The nanobody in this study covers a mostly hydrophobic stretch of strands, rimmed by more polar loops, on proteasome assembly chaperone 4 from Galerucinae. The sequence used may be just one domain of the protein.

Target: MTKTSGEQHIEYVPSKLLTNIFQLDVLERKITCQVIKMKDSVIIYVNENDTPEFNNLALAMKDRYSSEPISTVLVGDFNEDFSKNTTSKLCKKLNKVVFLSCNVSQDRLLMPLLEKQIYEKIKSSPDMF

Starting nanobody: QVQLVESGGGSVQAGGSLRLSCAASGQTSSILLFGWFRQAPGKEREGVAALLVIVGQTYYADSVKGRFTVSLDNAKNTVYLQMNSLKPEDTALYYCAAVRNLGGGGGYPGAYLYWGQGTQVTVSA

A model of the two together, with the target as the first chain:
Amino acid sequence: MTKTSGEQHIEYVPSKLLTNIFQLDVLERKITCQVIKMKDSVIIYVNENDTPEFNNLALAMKDRYSSEPISTVLVGDFNEDFSKNTTSKLCKKLNKVVFLSCNVSQDRLLMPLLEKQIYEKIKSSPDMF
Amino acid sequence: QVQLVESGGGSVQAGGSLRLSCAASGQTSSILLFGWFRQAPGKEREGVAALLVIVGQTYYADSVKGRFTVSLDNAKNTVYLQMNSLKPEDTALYYCAAVRNLGGGGGYPGAYLYWGQGTQVTVSA
């Protein structure tokens, strides 16, 4: 059990949300990536069937005490090693808090290739993230 | 700092309903996500539901889809978990969690994950 304390009024003010969409071909599978860009964070949705699914969510964020980001699976039965590792690498690459919802059938050959193509997209079109 | 205070746990028979509440206070304007987790005796803690605050998107574990609903009352900074059609396997200690963005607020890059104390839900056959 963990206790926390603190007290202040809450104000939620979403600024302009930018949604960027692109498609990748990975092992002849068509994968759609949707990116919601925010000031200090990014949400990345990865779907295969062009129908939005929201089956899982992982988080990565900077760690004060380590060069490696802290990552965790928040919801879903997504493969924990791939989910945490990919989200952590994206957090490090983008220097942002990253929420990743990857709704693609798990395949040990697919995930490294998908990760690589997302990295190449970050390099070629950094403004999308 | 963020403080999370849970309430609404209790005992109910299978098929019943409960509504959990989690009131957030403190520096809550930078909360990115509220989540609900649960831990049954002898099992690992698992994520049950989450809500990404800025976009309003919700997520549910397969075991609770269609039965549980997460929602947020922004005016009260209170997140809820409505649990319907409860089953004995839903018996667990339920925790509220929040992820707060630290950017712009004090020289600590990243985010913190805050936890409530937990509230017990017991579902009898």

Every structure and binding outcome here is a computer prediction, with nothing measured. Residues are numbered sequentially along each chain, without an antibody numbering scheme. Substitutions are always in the binder, mostly in its binding loops (CDR1, CDR2 and CDR3), and target residues are identified as such. Each variant is built on the current lead and compared with it.

## Position 54 and CDR3

Problem: What happens with valine in place of Ile54 in CDR2, plus serine in place of Pro109, glutamate in place of Tyr112 and methionine in place of Leu113 in CDR3?

Solution: The combination is predicted to improve binding and becomes the current lead. Tyr112 only grazes target Met61, whereas Glu112 forms a salt bridge with target Arg64 in a shifted pose. Val54 keeps target Leu17 and trades Pro14 for Met38, while Ser109 and Met113 touch only lightly. The charge pair is a plausible contributor, though no substitution is isolated.

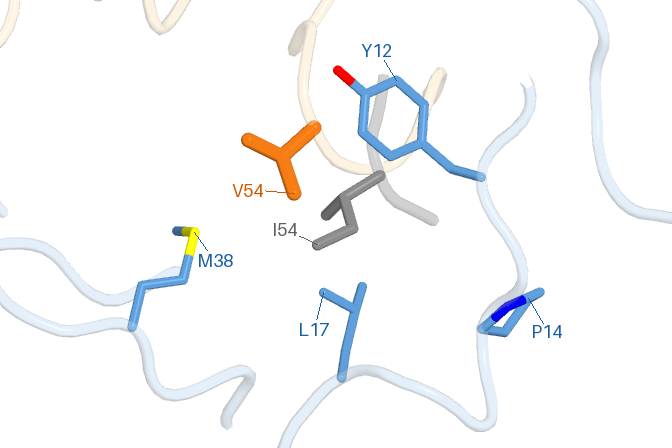
Valine in place of Ile54 near target Pro14, Leu17 and Met38, with the old side chain gray, the new one orange and target residues blue. Here and below, any dashes link polar atoms that lie close in one sampled model; the text counts only contacts that most of the models share.

## Aromatics at 59 and 99

Problem: How about phenylalanine in place of Tyr59, tryptophan in place of Val99, aspartate in place of Leu102 and leucine in place of Met113?

Solution: This is expected to be a much weaker binder. Tyr59 nestles among target Phe54, Asn56, Leu57, Val75 and Ser101. As the pose shifts, Phe59 gains target Tyr45 but loses Asn56 and Ser101, polar neighbours that may suit a hydroxyl. Trp99 reaches beyond target Leu59 to Met61, while binder Leu52 lets go of target Leu57.

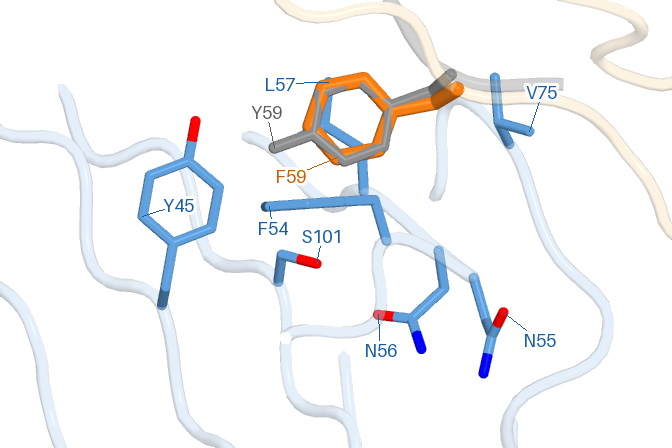
Phenylalanine in place of Tyr59, with target Tyr45, Phe54, Asn56 and Ser101.

## Glycine and proline

Problem: What follows from glycine in place of Leu51 and proline in place of Gly110?

Solution: The pair is predicted to impair binding severely, and no reliable pose emerges. In the lead, Leu51 merely brushes target Ser5 and Gly110 target Val97. Such light contacts explain little, so altered backbone flexibility may matter more.

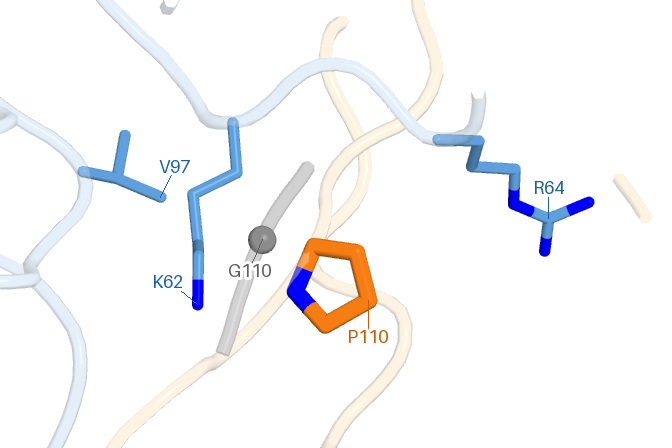
Proline in place of Gly110, overlaid on the lead's pose near target Lys62, Arg64 and Val97.

## Position 55 and CDR3

Problem: What about threonine in place of Val55, histidine in place of Ser109, tryptophan in place of Ala111 and aspartate in place of Glu112?

Solution: These are expected to hurt badly, leaving the pose uncertain. Threonine brings a hydroxyl to where Val55 meets target Ile36 and Ile43. Tryptophan may crowd Ala111's spot against target Met61 and Val97, and the shorter aspartate may struggle to reach target Arg64.

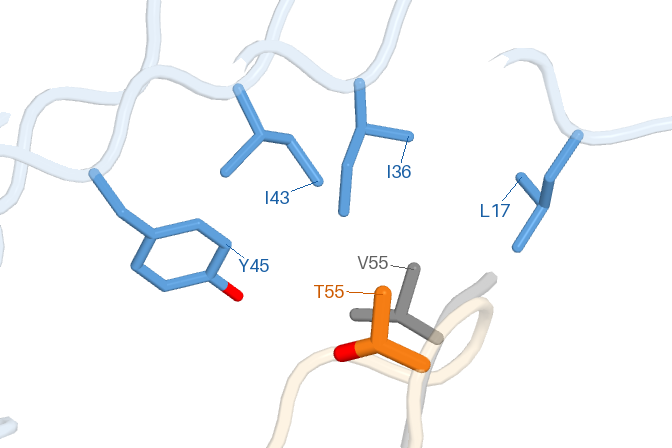
Threonine in place of Val55, beside target Ile36 and Ile43.

## CDR2 and position 112

Problem: What comes of tryptophan in place of both Leu52 and Thr58, methionine in place of Tyr59 and phenylalanine in place of Glu112?

Solution: A far weaker binder is predicted, with no trustworthy pose. Leu52 lies against target Ile43, Leu57 and Phe99, where tryptophan may not fit. The variant also gives up the Tyr59 ring and the charge that pairs with target Arg64.

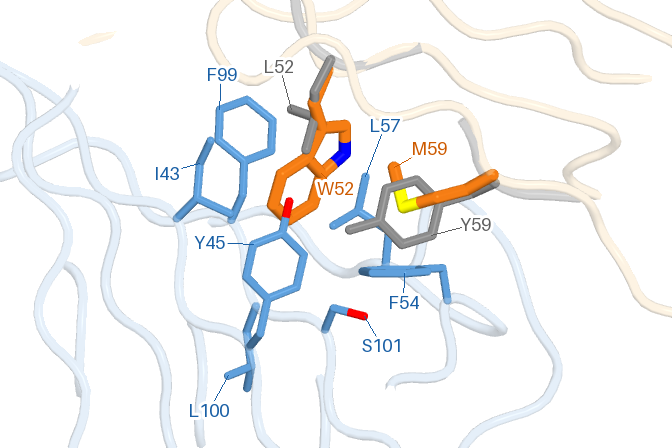
Methionine in place of Tyr59 and tryptophan in place of Leu52, overlaid on the lead's pose near target Ile43, Phe54, Leu57 and Phe99.

## Across the three loops

Problem: What is the effect of valine in place of Leu32, phenylalanine in place of Leu33, proline in place of Leu52 and tyrosine in place of Ser109?

Solution: Binding is predicted to suffer greatly, and the binder cannot be placed with confidence. In the lead, these leucines all meet target Phe99, and Leu33 also reaches target Leu74. Reshaping them together probably spoils that hydrophobic fit.

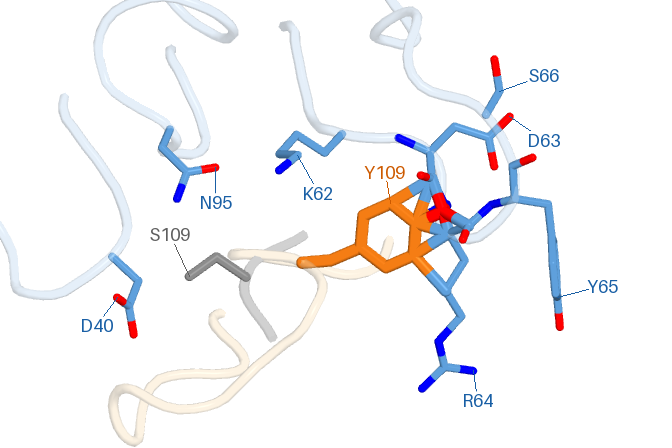
Tyrosine in place of Ser109, near target Asp40, Lys62 and Asn95.

## Rings in CDR2

Problem: How does the design fare with tyrosine in place of Val53 and histidine in place of Thr58?

Solution: It is expected to be a weaker binder. Like the residues they replace, Tyr53 only skims target Tyr12 and His58 target Phe54. Meanwhile the pose shifts, parting binder Val54 from target Leu17 and binder Tyr59 from target Ser101. The added bulk seems to cost contacts elsewhere.

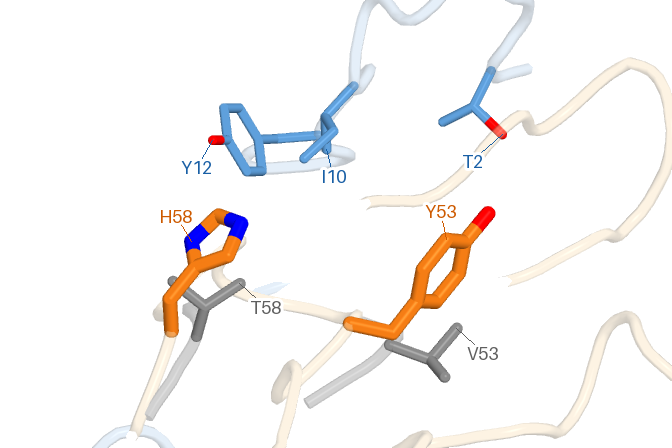
Histidine in place of Thr58 and tyrosine in place of Val53, with target Thr2, Ile10 and Tyr12.

## A leucine and three valines

Problem: What happens with histidine in place of Leu51, leucine in place of Val53, arginine in place of Val55 and phenylalanine in place of Val99?

Solution: The set is predicted to impair binding sharply and yields no dependable pose. Arginine puts a charge where Val55 meets target Ile36 and Ile43, a likely mismatch. Phenylalanine may also be too large for Val99's site against target Leu59.

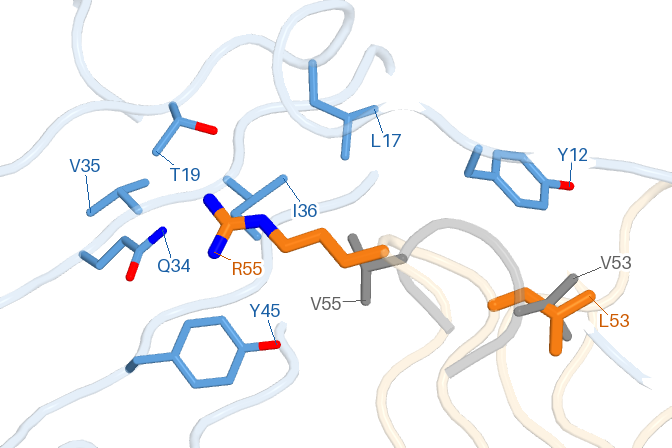
Arginine in place of Val55 and leucine in place of Val53, overlaid on the lead's pose near target Tyr12, Leu17 and Ile36.

## Positions 32, 59, 100 and 101

Problem: What about tryptophan in place of Leu32, arginine in place of Tyr59, lysine in place of Arg100 and tyrosine in place of Asn101?

Solution: Together they are expected to hurt a great deal. There are new contacts: Trp32 adds target Ser41 and Val97, Tyr101 hydrogen-bonds to target Asp40, and Arg59 to the backbone of target Phe54. But position 59 loses target Asn56, Leu57 and Ser101, and the shifted pose separates binder Ala111 from target Met61. The lost packing apparently outweighs the gains.

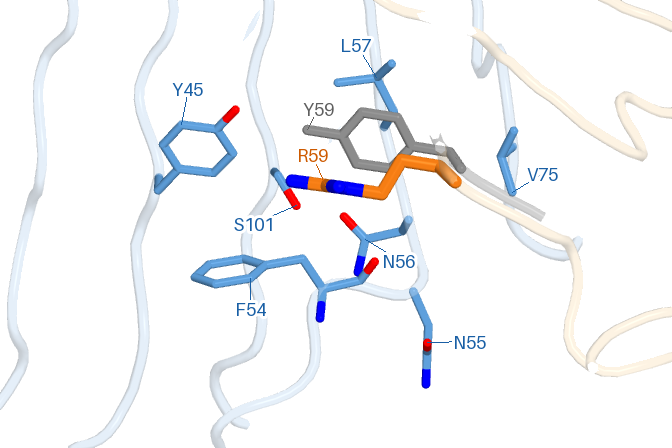
Arginine in place of Tyr59, with target Phe54, Leu57 and Val75.

## The middle of CDR3

Problem: What do methionine in place of Leu102 and alanine in place of Gly103 do?

Solution: Predicted binding is essentially unchanged, and the current lead stays. Position 102 has no lasting target contact either way. Ala103 rests more firmly against target Asp40, and binder Tyr108 gains a hydrogen bond to the backbone of target Lys62, without evident benefit.

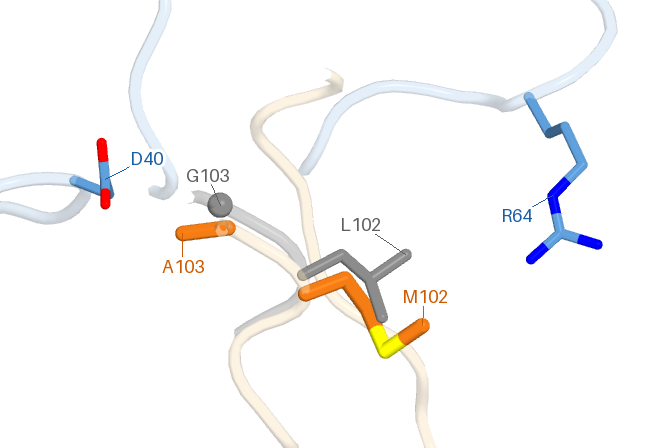
Alanine in place of Gly103 and methionine in place of Leu102, with target Asp40 and Arg64.

## Positions 34 and 54

Problem: What follows from tyrosine in place of Phe34 in CDR1 and alanine in place of Val54 in CDR2?

Solution: This variant is expected to be a stronger binder, and it takes over as the current lead. Position 34 makes no steady target contact, and Ala54 sits more loosely than valine against target Leu17 and Met38. The gains are in the binder's framework: Tyr60 forms a backbone-to-backbone hydrogen bond with target Phe54, and Asp62 replaces Lys65 in bonding to target Asn55. Either substitution might help the binder settle.

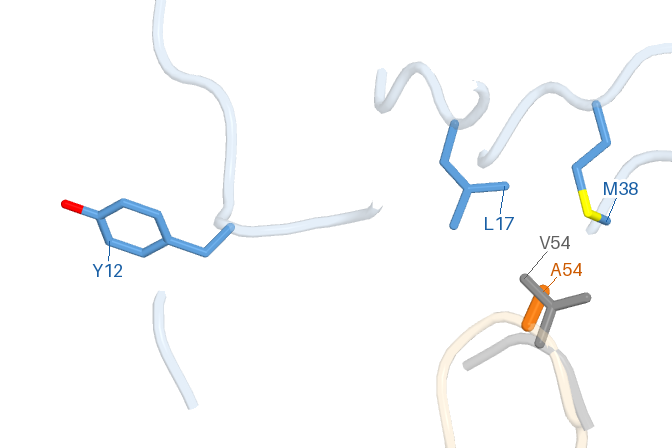
Alanine in place of Val54, with target Tyr12, Leu17 and Met38.

## Positions 59 and 109

Problem: How about glutamine in place of Tyr59 and valine in place of Ser109?

Solution: The prediction is for much weaker binding. Gln59 retains only target Phe54 and Leu57. In the current lead, Ser109 hydrogen-bonds to the backbone of target Asn95, whereas valine has no hydroxyl and leans on target Asp40 and Lys96. The pose shifts, and the bonds from binder Tyr60 and Asp62 disappear.

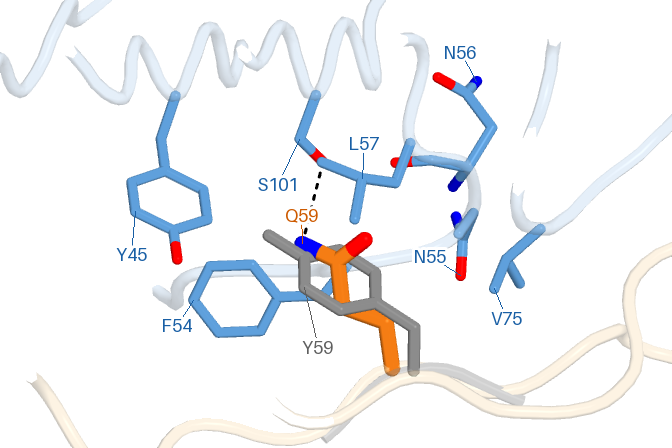
Glutamine in place of Tyr59, with target Phe54, Leu57 and Val75.

## Neighbours in CDR2

Problem: What is the effect of asparagine in place of Thr58 and leucine in place of Tyr59?

Solution: They are predicted to impair binding heavily. Position 58 still only grazes target Phe54, but Leu59 loses target Asn56, Val75 and Ser101. Hydrophobicity alone seems a poor substitute for tyrosine's reach and shape.

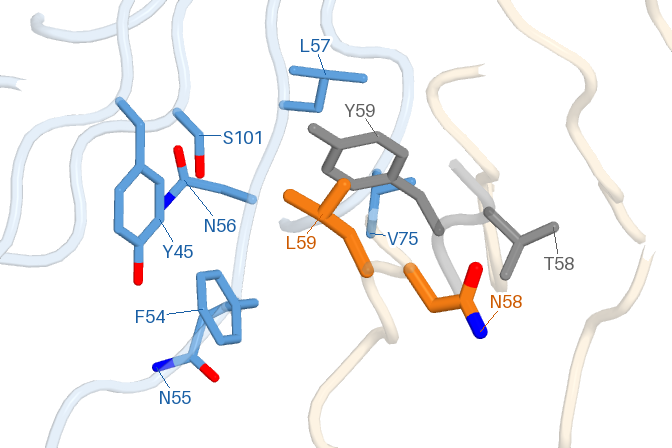
Leucine in place of Tyr59 and asparagine in place of Thr58, with target Phe54, Leu57 and Val75.

## Positions 50, 58, 103 and 107

Problem: What comes of valine in place of both Ala50 and Thr58, lysine in place of Gly103 and isoleucine in place of Gly107?

Solution: Expect a far weaker binder, with no convincing pose. The original residues touch only lightly: Ala50 at target Val75, Thr58 at target Phe54 and both glycines at target Asp40. The contacts leave the drop unexplained, though crowding or a stiffer CDR3 is possible.

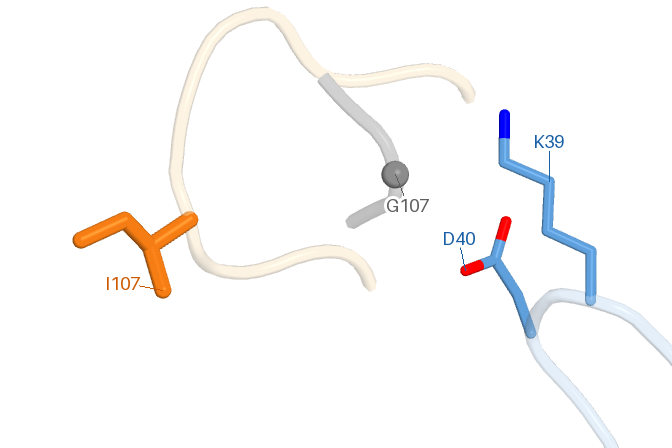
Isoleucine in place of Gly107, overlaid on the lead's pose near target Lys39 and Asp40.

## Longer side chains in CDR3

Problem: What happens with methionine in place of Val99 and glutamine in place of Gly110?

Solution: The pair is expected to hurt severely, and the pose is unresolved. Val99 sits against target Leu59, while Gly110 skims target Lys62 and Val97. Every replacement tried at either position is larger, so space may be tight.

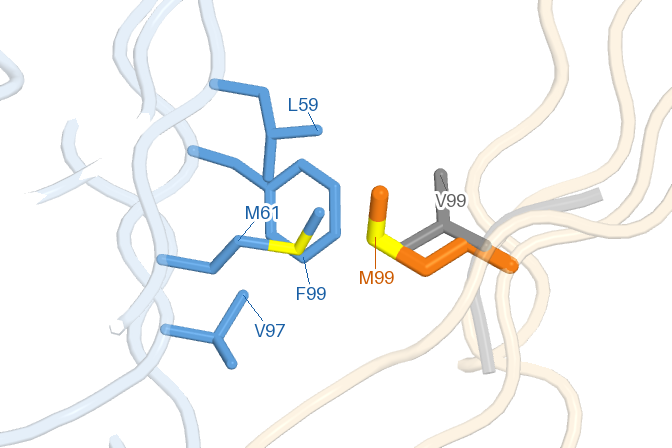
Methionine in place of Val99, with target Leu59, Met61, Val97 and Phe99.

## Positions 52 and 109

Problem: How does the design fare with phenylalanine in place of Leu52 and arginine in place of Ser109?

Solution: A weaker binder is predicted. Phe52 keeps target Ile43 and Phe99 and adds Leu57, but binder Val55 loses target Ile43. Arg109 gives up serine's hydrogen bond to target Asn95 and finds no stable partner, which may contribute.

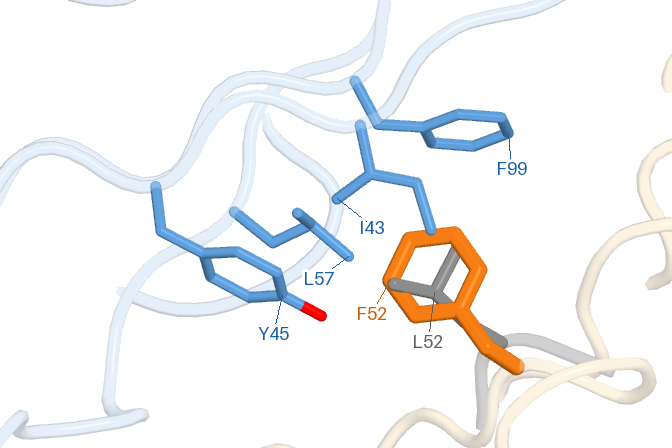
Phenylalanine in place of Leu52, among target Ile43, Leu57 and Phe99.

## Tyrosines in and out

Problem: What about tyrosine in place of each of Gln57, Asn101 and Ser109, with histidine in place of Tyr108?

Solution: This is predicted to impair binding greatly, and no credible pose is found. In the lead, Gln57 lies against target Phe54, Asn101 and Tyr108 brush target Asp40, and Ser109 bonds to target Asn95. The new rings may be too bulky for these edges.

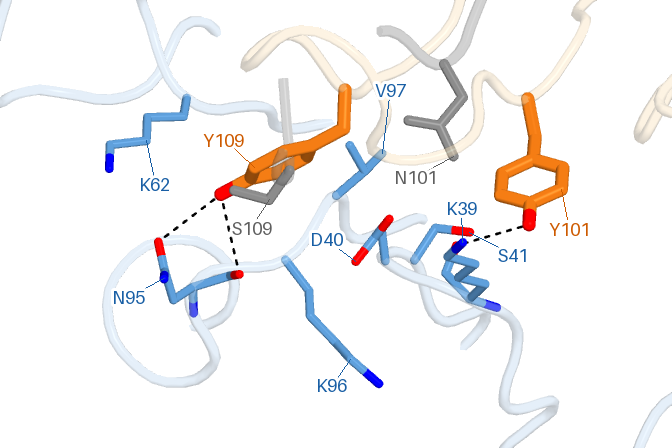
Tyrosine in place of Ser109 and Asn101, near target Asp40, Lys62 and Asn95.

## What the target wants

The best design is the lead that acquired Tyr34 and Ala54, which also carries Ser109, Glu112 and Met113. It is predicted to bind far better than the starting nanobody, with a confidently modelled interface.

Final nanobody: QVQLVESGGGSVQAGGSLRLSCAASGQTSSILLYGWFRQAPGKEREGVAALLVAVGQTYYADSVKGRFTVSLDNAKNTVYLQMNSLKPEDTALYYCAAVRNLGGGGGYSGAEMYWGQGTQVTVSA

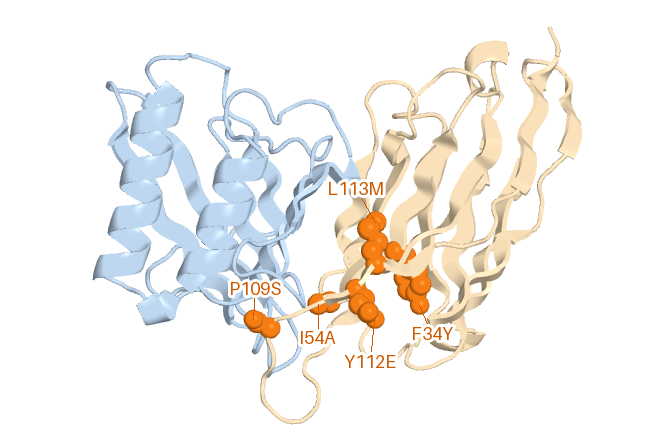
The final complex, with the target pale blue, the binder pale orange and side chains that differ from the start as orange spheres.

Because substitutions come in groups, individual preferences remain inferences. On the target's strands, the predictions favor aliphatic binder side chains: leucines at 32, 33 and 52 around target Phe99, Val55 against target Ile36 and Ile43, and Val99 against target Leu59. Binder Phe37 and Met113 cover target Leu74, and a small Ala111 meets target Met61. Position 59 appears to need tyrosine, which spans target Phe54, Asn56, Leu57, Val75 and Ser101; every variant replacing it is predicted to be much weaker.

At the rim, the predictions favor a small residue at binder position 54, serine at 109 for the backbone of target Asn95, and glutamate at 112 for target Arg64, with the framework free to hydrogen-bond to target Phe54 and Asn55. They argue against polar or charged residues at binder position 55, larger ones at 99, 109 and 110, and extra contacts won at the expense of the existing hydrophobic fit.